Shaping an antibody against a HicB family antitoxin

How does a binder hold a surface where acidic side chains sit right beside greasy ones? Carboxylates need water or polar partners, while the neighboring leucines and aromatic rings favor being covered. That is the problem posed by this site on a type II toxin-antitoxin system HicB family antitoxin from Thermoactinomycetaceae. All structures and outcomes here are computed, and no experiment supports them.

Target sequence: MMKNHYVYPVVFEQAKNNVSFYFPDFPGFVGTHETVAKGISAARDLLEEAILQYEAASKPLPSPSDPKSIKLYDPTDRIVFIDVWMPPDEKNNNE

Starting antibody Fv: VH: QVQLVESGGGVVQPGRSLRLSCAASGFTFKYYQMHWVRQAPGKGLEWVAVILSGGSSTYYTDSVKGRFTISRDNSKNTLYLQMNTLRAEDTAVYYCARAEFDLDDYPHFYMDVWGKGTTVTVSS VL: DIQMTQSPSSLSASVGDRVTITCRASQSIGYDLNWYQQKPGKAPKLLIYAADKLQSGVPSRFSGSGSGTDFTLTISSLQPEDFATYYCQQARFFTGTFGGGTKVEIK

Structure prediction before any mutation:
């Protein structure tokens, strides 16, 4: 893993009392939270998790989706870009 | 070999606290989500909690929210469950489990490694 | 929250029988469904993940099928070591909800 800064789009779905999100590029990485701020924090944590899981599997990360290609199914949906910094010094020492 | 070993179970009165530990070995602990699953005597499996690989995100079953805290120390390869305000219905064998992701087709998690469990008995 | 309904709760069968166990989710979970086997006094053992993928080391007489809300575990020819309790688990949204279990007993 040579890169340590990652940016991916996230779709936020606003409801009366909460927000939900999903990653177009990482199916199954979803969340529902009371506020947008909590949702953004949780999305960053899940992006970190997704990157770690691809690293653990030795699989290349998907390229971030172009916002223009993302289909939104509700007019209140919004695209938010989430970034994460991965420590470059993390190493797998179990051999 | 991949191994998970739970400890810290015992007999306690309602309202008291216990802390369970799960020692992991044989794999790169920091890359795995870790779960607690419990089984009451004569009953089925009940998922209790998960902590994600980095340790910042946790999820709980409703019956333990606010009472139980899952945590991990990746430098010690150890998973914890702090159980506060214990109730009789918390009586169970508690298993720790490692979750693997399969990224083929659609990402799926599954619990591929389990400990032998530690018994918690809550009785007056 | 997603509820998992497993049926039957128990069954009696003979060695060589074909056994079918079903699991229904309260809402669609795609393929995010696992099957586990548990013998008394032992930890659960993973059999099937992602609805139909056989875990390494599991005999081919075990198979899984289904998607969305309805899932099936099949044992094509029951063996003496297969008398156990079987659990389905939904694995969507990181919560890991289990079904109530199906006990397979000797007839």
């Amino acid at each position: 893993m040579m890169k340590n800064h990652y940016v991916y789009p996230v779709v936020f779905e606003q409801a009366k009392n909460n927000v939900s999100f999903y990653f177009p590029d990482f199916p199954g990485f979803v969340g529902t939270h009371e506020t947008v701020a909590k949702g953004i924090s949780a999305a960053r944590d899940l992006l970190e998790e997704a990157i770690l899981q691809y690293e653990a599997a030795s699989k290349p990360l998907p390229s971030p989706s172009d916002p223009k290609s993302i289909k939104l199914y509700d007019p209140t949906d919004r695209i938010v870009f989430i970034d994460v910094w991965m420590p470059p010094d993390e190493k797998n020492n179990n051999e | 070999q991949v191994q998970l070993v739970e400890s810290g179970g015992g007999v306690v009165q309602p309202g008291r606290s216990l802390r369970l530990s799960c020692a992991a070995s044989g794999f790169t602990f920091k890359y795995y989500q870790m779960h607690w699953v419990r089984q009451a005597p004569g009953k089925g499996l009940e998922w209790v909690a998960v902590i994600l690989s980095g340790g910042s995100s946790t999820y709980y079953t409703d019956s333990v929210k606010g009472r139980f805290t899952i945590s991990r120390d990746n430098s010690k390869n150890t998973l914890y469950l702090q159980m506060n305000t214990l109730r009789a219905e918390d009586t169970a064998v508690y298993y720790c489990a490692r979750a693997e992701f399969d990224l083929d087709d659609y990402p799926h998690f599954y619990m591929d490694v389990w400990g032998k469990g530690t018994t918690v008995t809550v009785s007056s | 929250d997603i509820q998992m309904t497993q049926s039957p709760s128990s069954l009696s069968a003979s060695v060589g029988d074909r056994v079918t166990i079903t699991c229904r989710a309260s809402q669609s979970i795609g393929y995010d469904l696992n099957w586990y086997q548990q013998k008394p006094g032992k930890a659960p053992k993973l059999l099937i993940y992602a609805a139909d993928k056989l875990q390494s080391g599991v005999p081919s007489r075990f198979s899984g099928s289904g998607s969305g809300t309805d899932f099936t575990l099949t044992i094509s020819s029951l063996q003496p070591e297969d008398f156990a309790t079987y659990y389905c688990q939904q694995a969507r949204f990181f919560t890991g909800t289990f079904g109530g279990g199906t006990k397979v007993e000797i007839k």

H: marks the antibody's heavy chain and L: its light chain, each numbered sequentially, and residues without a prefix belong to the target. The site includes a helix carrying D45, L46, E48, E49, L52 and Q53, and a loop and strand running from P27 to H33. Each candidate is built on the best design so far and compared with it.

What happens with H:S57->L + H:Y106->W + L:F94->V? The serine hydrogen-bonds to D45, the tyrosine rests on P27, and the phenylalanine lies against F29 and L46. Computed binding goes down sharply, and the starting design stays. The model cannot place this candidate reliably, so the cause is uncertain, though leucine cannot replace the hydroxyl's bond to D45.

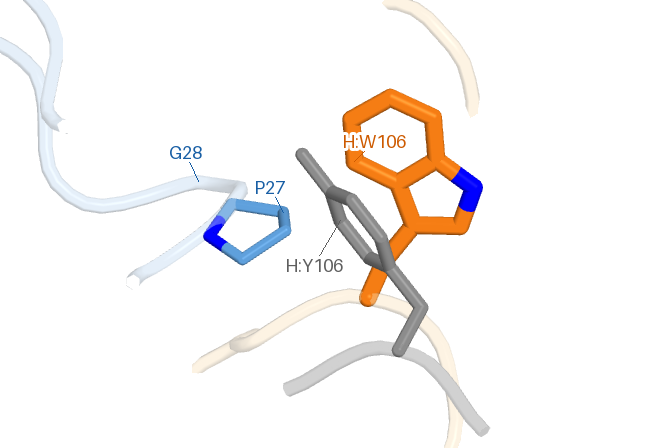
H:Y106->W is shown near P27 and G28, with the old side chain gray, the new one orange and target residues blue. Each close-up shows one of several predicted models, with close polar atoms joined by dashes; the description keeps to bonds found in a majority of the models.

How about H:Y31->L + H:S53->T + H:Y106->L + L:F93->N? H:Y31 lies against L52, E55 and A56 and hydrogen-bonds to E55 and the Q53 region through side chain or backbone. H:S53 bonds to E49 and Q53, H:Y106 touches P27, and L:F93 covers V30. The candidate is expected to be a much weaker binder and is dropped. No dependable pose emerges, and losing several aromatic rings together may remove too much contact surface.

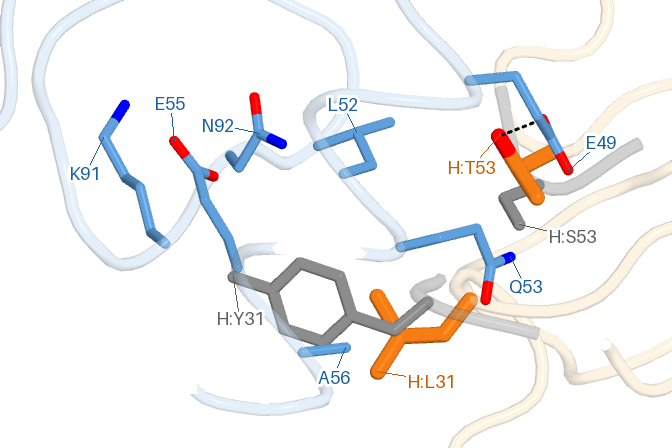
H:Y31->L + H:S53->T is shown with target residues including E49, L52, Q53, E55 and A56.

What follows from H:Y31->V + H:P107->W, replacing that same tyrosine and a proline that grazes P27? By the model, this candidate is far less likely to bind, so it too is discarded. Its placement is again uncertain. Both replacements of H:Y31 remove its ring and hydroxyl, which suggests these matter, although neither is tested alone.

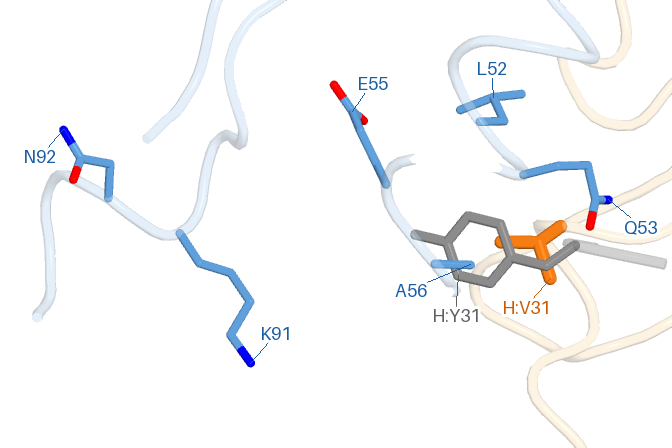
H:Y31->V is shown with target residues including L52, Q53, E55 and A56.

Where does H:K30->R + H:G54->L + H:Y106->R lead? The lysine forms a salt bridge with E90, the glycine only brushes E49, and the tyrosine sits on P27. The set is predicted to strengthen binding and becomes the best design so far. H:R30 pairs with E55, H:L54 settles against E48 and L52, and H:R106 has no lasting contact. Covering L52 with a hydrophobic side chain is a plausible gain, but the substitutions share the credit.

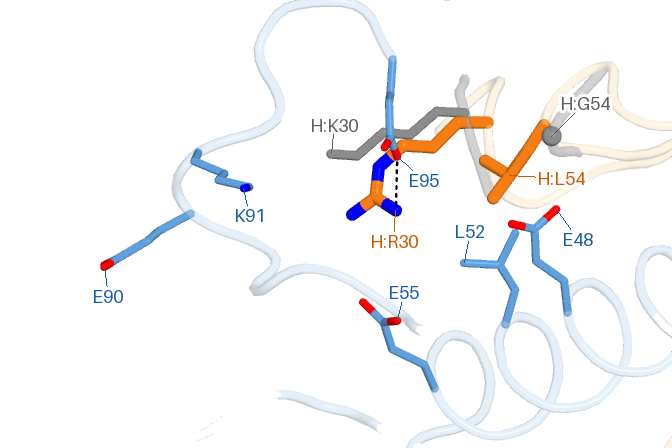
H:K30->R + H:G54->L is shown with target residues including E48, L52, E55 and E90.

What does H:S56->G + H:P107->A do? At this point the serine touches D45 and hydrogen-bonds to E48, while the proline leans on P27. Computed binding goes up, and both substitutions are carried forward. H:G56 hardly reaches D45, but H:A107 makes a backbone-to-backbone hydrogen bond with P27 and nestles against G28 and F29. Alanine has the backbone NH that proline lacks, which probably helps. H:R106 now meets P27 and G28, while H:R30 loses its bridge to E55.

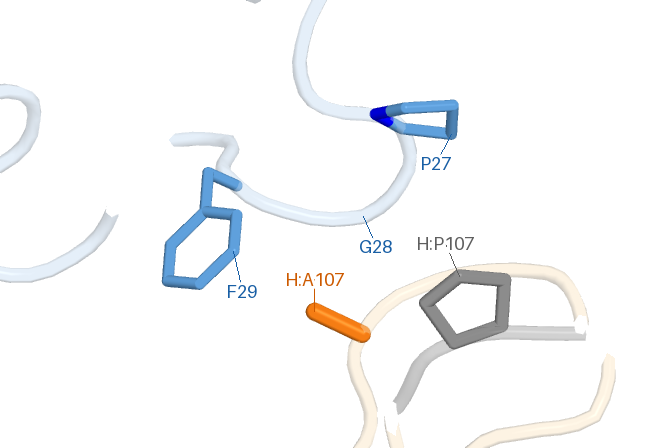
H:P107->A is shown beside P27, G28 and F29.

How does H:R30->S + H:Q33->R fare, given that the arginine now touches D89 and the glutamine rests on E49? Computed binding is about unchanged, and the pair is not adopted. The pose shifts, H:R33 forms a salt bridge with E49, and H:S30 only skims L52. The new charge pair may merely offset contacts lost elsewhere, including that of H:L103 with F29.

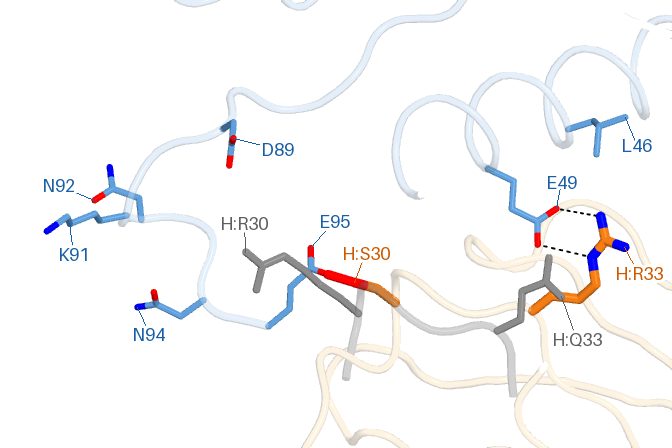
H:R30->S + H:Q33->R is shown with target residues including L46, E49 and D89.

What about H:Q33->A + H:L52->A? Both original side chains press against E49, and the leucine also covers D45. The pair is predicted to weaken binding greatly and is set aside. Each alanine scarcely reaches E49, so the likely cost is a gap over the helix. Even acidic residues have carbon stems to pack against.

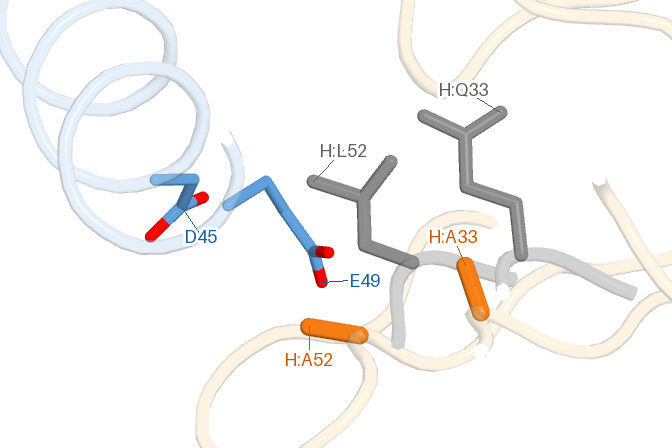
H:Q33->A + H:L52->A is shown beside D45 and E49.

What comes of H:L54->I + H:D104->E? The leucine lies on E48 and L52, and the aspartate just brushes K59. A much weaker binder is expected, so neither substitution stays. H:I54 contacts M86 instead of the helix, and H:E104 finds no stable partner. Isoleucine branches closer to the backbone, so the difference may be one of shape.

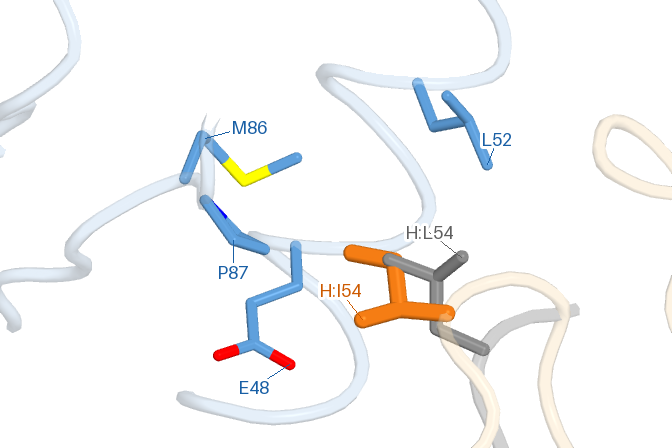
H:L54->I is shown among E48, L52, M86 and P87.

Which way does H:L52->N + H:D105->R go? The leucine covers D45 and E49, and the aspartate lies at the edge of P27. Computed binding falls steeply, and the candidate is rejected. H:N52 hydrogen-bonds to E48 but gives up the leucine's packing, while H:R105 remains marginal. An exposed hydrogen bond seems a poor trade for that cover.

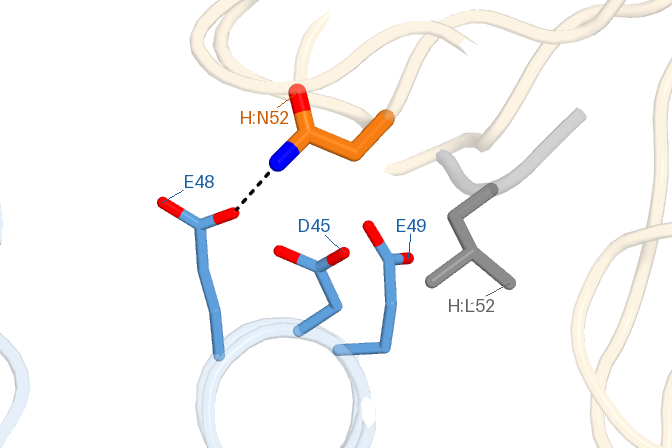
H:L52->N is shown beside D45, E48 and E49.

And H:G56->D + L:F93->W? The glycine is in faint contact with D45, and the phenylalanine lies along V30, G31 and T32. The model finds this candidate less likely to bind, and it is not kept. In a shifted pose, L:W93 spreads over F21, V30, G31, H33, A42 and L46, but H:D56 sits close to E48. Repulsion between the carboxylates, or the shift itself, may outweigh the broader contact.

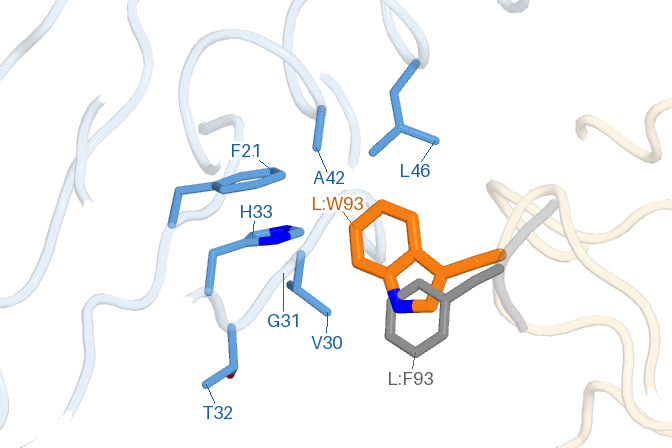
L:F93->W is shown with target residues including F21, V30, H33 and L46, with the old binder laid onto the new pose.

What is the effect of H:Q33->M + H:L52->F, where both old residues touch E49 and the leucine also meets D45? This candidate is expected to be a stronger binder and takes over as the best design so far. H:M33 stays against E49, while H:F52 keeps D45 and E49 and also reaches L46. Fuller nonpolar cover of the helix is the likely benefit, even though H:S53 loses its bond to Q53.

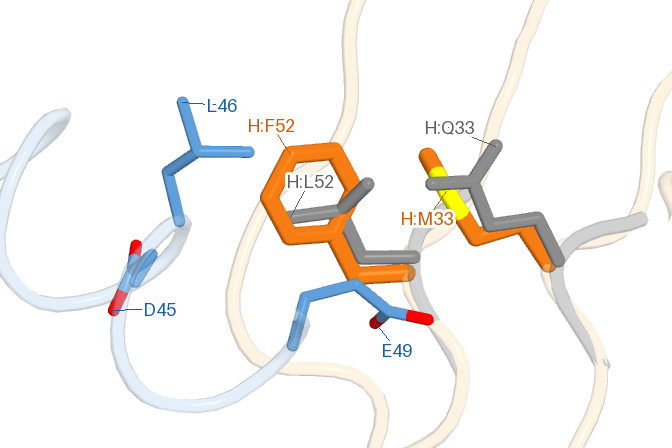
H:Q33->M + H:L52->F is shown beside D45, L46 and E49.

How does the design respond to H:F52->K + H:L54->Y + H:R106->I + L:F94->D? H:F52 covers D45, L46 and E49, H:L54 meets E48, L52 and P87, H:R106 lies on P27 and G28, and L:F94 touches L46. Predicted binding weakens drastically, and the set is dropped. With no trustworthy pose the cause is unclear, but placing charges where rings covered L46 could be costly.

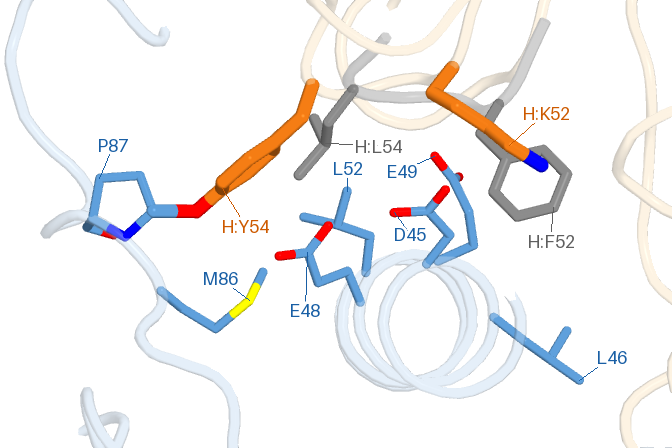
H:F52->K + H:L54->Y is shown with target residues including D45, L46, E48, E49 and L52.

What would H:F52->N + H:A107->Y change? The phenylalanine covers the helix, and the alanine bonds to the P27 backbone beside G28 and F29. The candidate is much less likely to bind, by the model, and is left behind. H:N52 again trades packing for a bond to E48. H:Y107 touches P27 and F29 and bonds to Y54, but the backbone bond disappears and H:R106 leaves the loop, perhaps because the ring is too bulky.

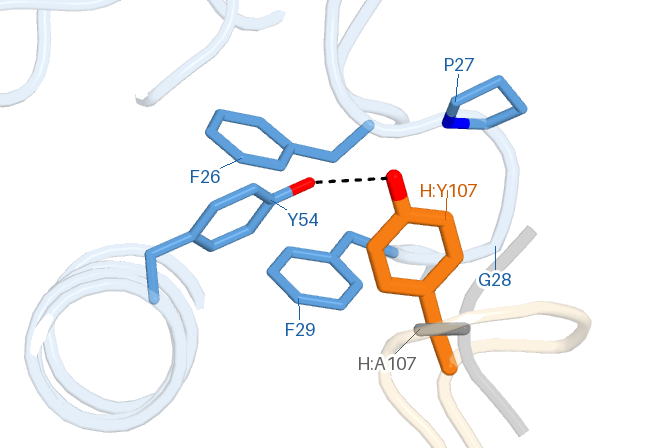
H:A107->Y is shown with target residues including P27, G28, F29 and Y54.

What of H:R30->M + H:S57->N? The arginine now forms salt bridges with D89 and E95 and touches E90, and the serine hydrogen-bonds to D45. Computed binding goes down, so both original residues remain. H:M30 barely meets L52 and N93, and H:N57 touches D45 without bonding to it. Either loss could matter, although H:R30->S came with no net penalty in an earlier pair.

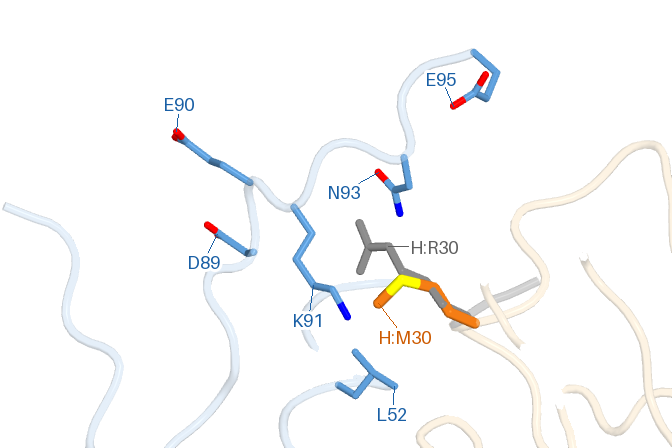
H:R30->M is shown with target residues including L52, D89, E90 and E95.

How does H:S53->L + H:L103->E turn out? The serine bonds to E49 through both side chain and backbone, and the leucine sits among F29, Q53, Y54 and K59. The pair is predicted to weaken binding severely and is discarded. The antibody takes a different pose, with H:L53 near Q53, Y54 and A57 and H:E103 without a steady partner. Both old residues probably help fix its position.

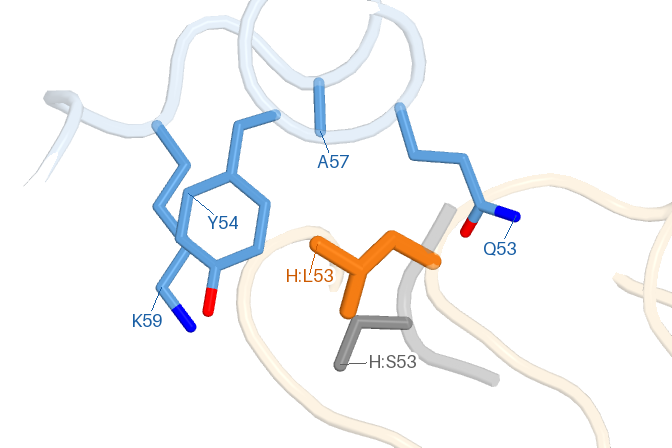
H:S53->L is shown with Q53, Y54, A57 and K59, with the old binder laid onto the new pose.

What results from H:F52->N + H:S53->R, which replaces the ring over D45, L46 and E49 and the serine bonded to E49? A far weaker binder is expected, and the best design so far stands. The model settles on no reliable pose. Arginine complements the helix's charge, but it may not fit where serine does, and asparagine again removes the neighboring cover.

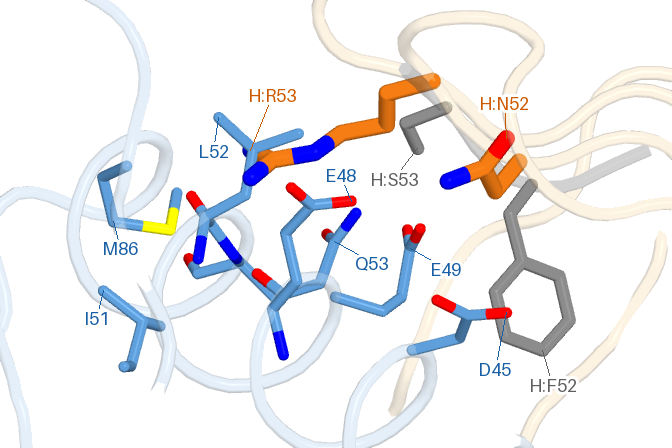
H:F52->N + H:S53->R is shown with target residues including D45, E48, E49 and Q53, with the variant laid onto the earlier design's pose.

What happens with H:G56->S + H:M111->L + L:F94->S + L:G96->A? H:G56 grazes D45, L:F94 touches L46, and the other two have no persistent target contact. The set is predicted to strengthen binding and is kept. The restored H:S56 touches D45 and bonds to E48, L:S94 only brushes L46, and H:L111 and L:A96 stay clear of the target. Elsewhere, H:Y59 gains a hydrogen bond to H33 and L:R92 meets V30. These contacts may explain the gain, but no substitution is isolated.

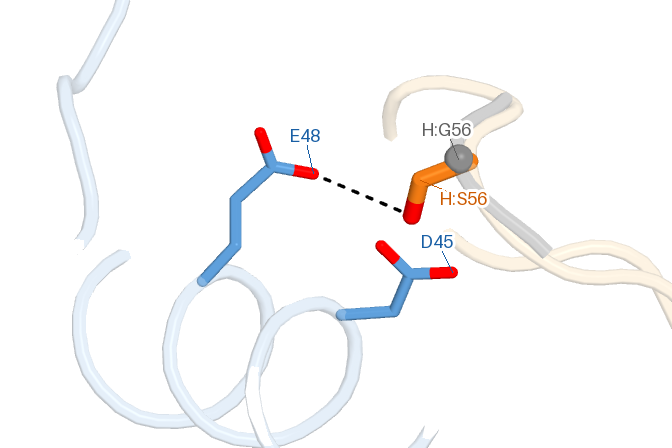
H:G56->S is shown beside D45 and E48.

That candidate is the best overall, with a confidently modelled interface and far stronger predicted binding than the start.

Final antibody Fv: VH: QVQLVESGGGVVQPGRSLRLSCAASGFTFRYYMMHWVRQAPGKGLEWVAVIFSLGSSTYYTDSVKGRFTISRDNSKNTLYLQMNTLRAEDTAVYYCARAEFDLDDRAHFYLDVWGKGTTVTVSS VL: DIQMTQSPSSLSASVGDRVTITCRASQSIGYDLNWYQQKPGKAPKLLIYAADKLQSGVPSRFSGSGSGTDFTLTISSLQPEDFATYYCQQARFSTATFGGGTKVEIK

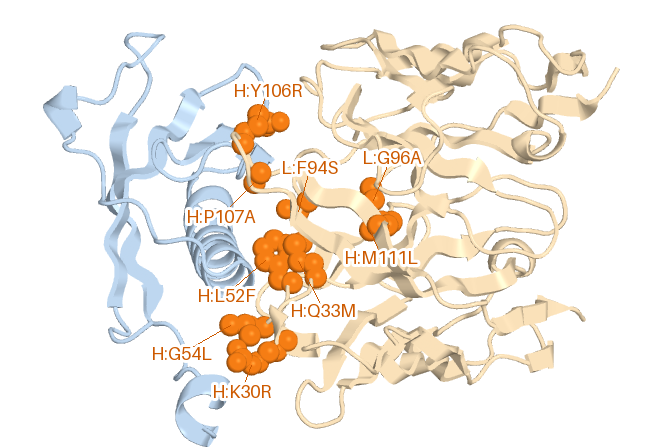
The whole final complex is shown with the target pale blue, the binder pale orange and side chains that differ from the start as orange spheres.

What, then, does this target want? Since the substitutions came in groups, each preference is an inference. On the helix, the predictions favor nonpolar cover from H:M33, H:F52 and H:L54, with small hydroxyl side chains at H:S53, H:S56 and H:S57 bonding to E49, E48 and D45. They favor keeping H:Y31 against L52, E55 and A56, and H:F101 and H:L103 against F29 and Q53. Along the loop and strand, they favor a small residue with a free backbone NH at H:107, H:R106 beside it, and L:F93 over V30 to T32. Arginine at H:30 suits the acidic tail around D89, though the evidence is weaker.

The predictions disfavor small or polar residues at H:52, larger ones at H:53, bulky rings at H:107, and acids placed beside E48 or at H:103. Across this acidic site, they favor close fit and well-placed hydrogen bonds more consistently than added positive charge.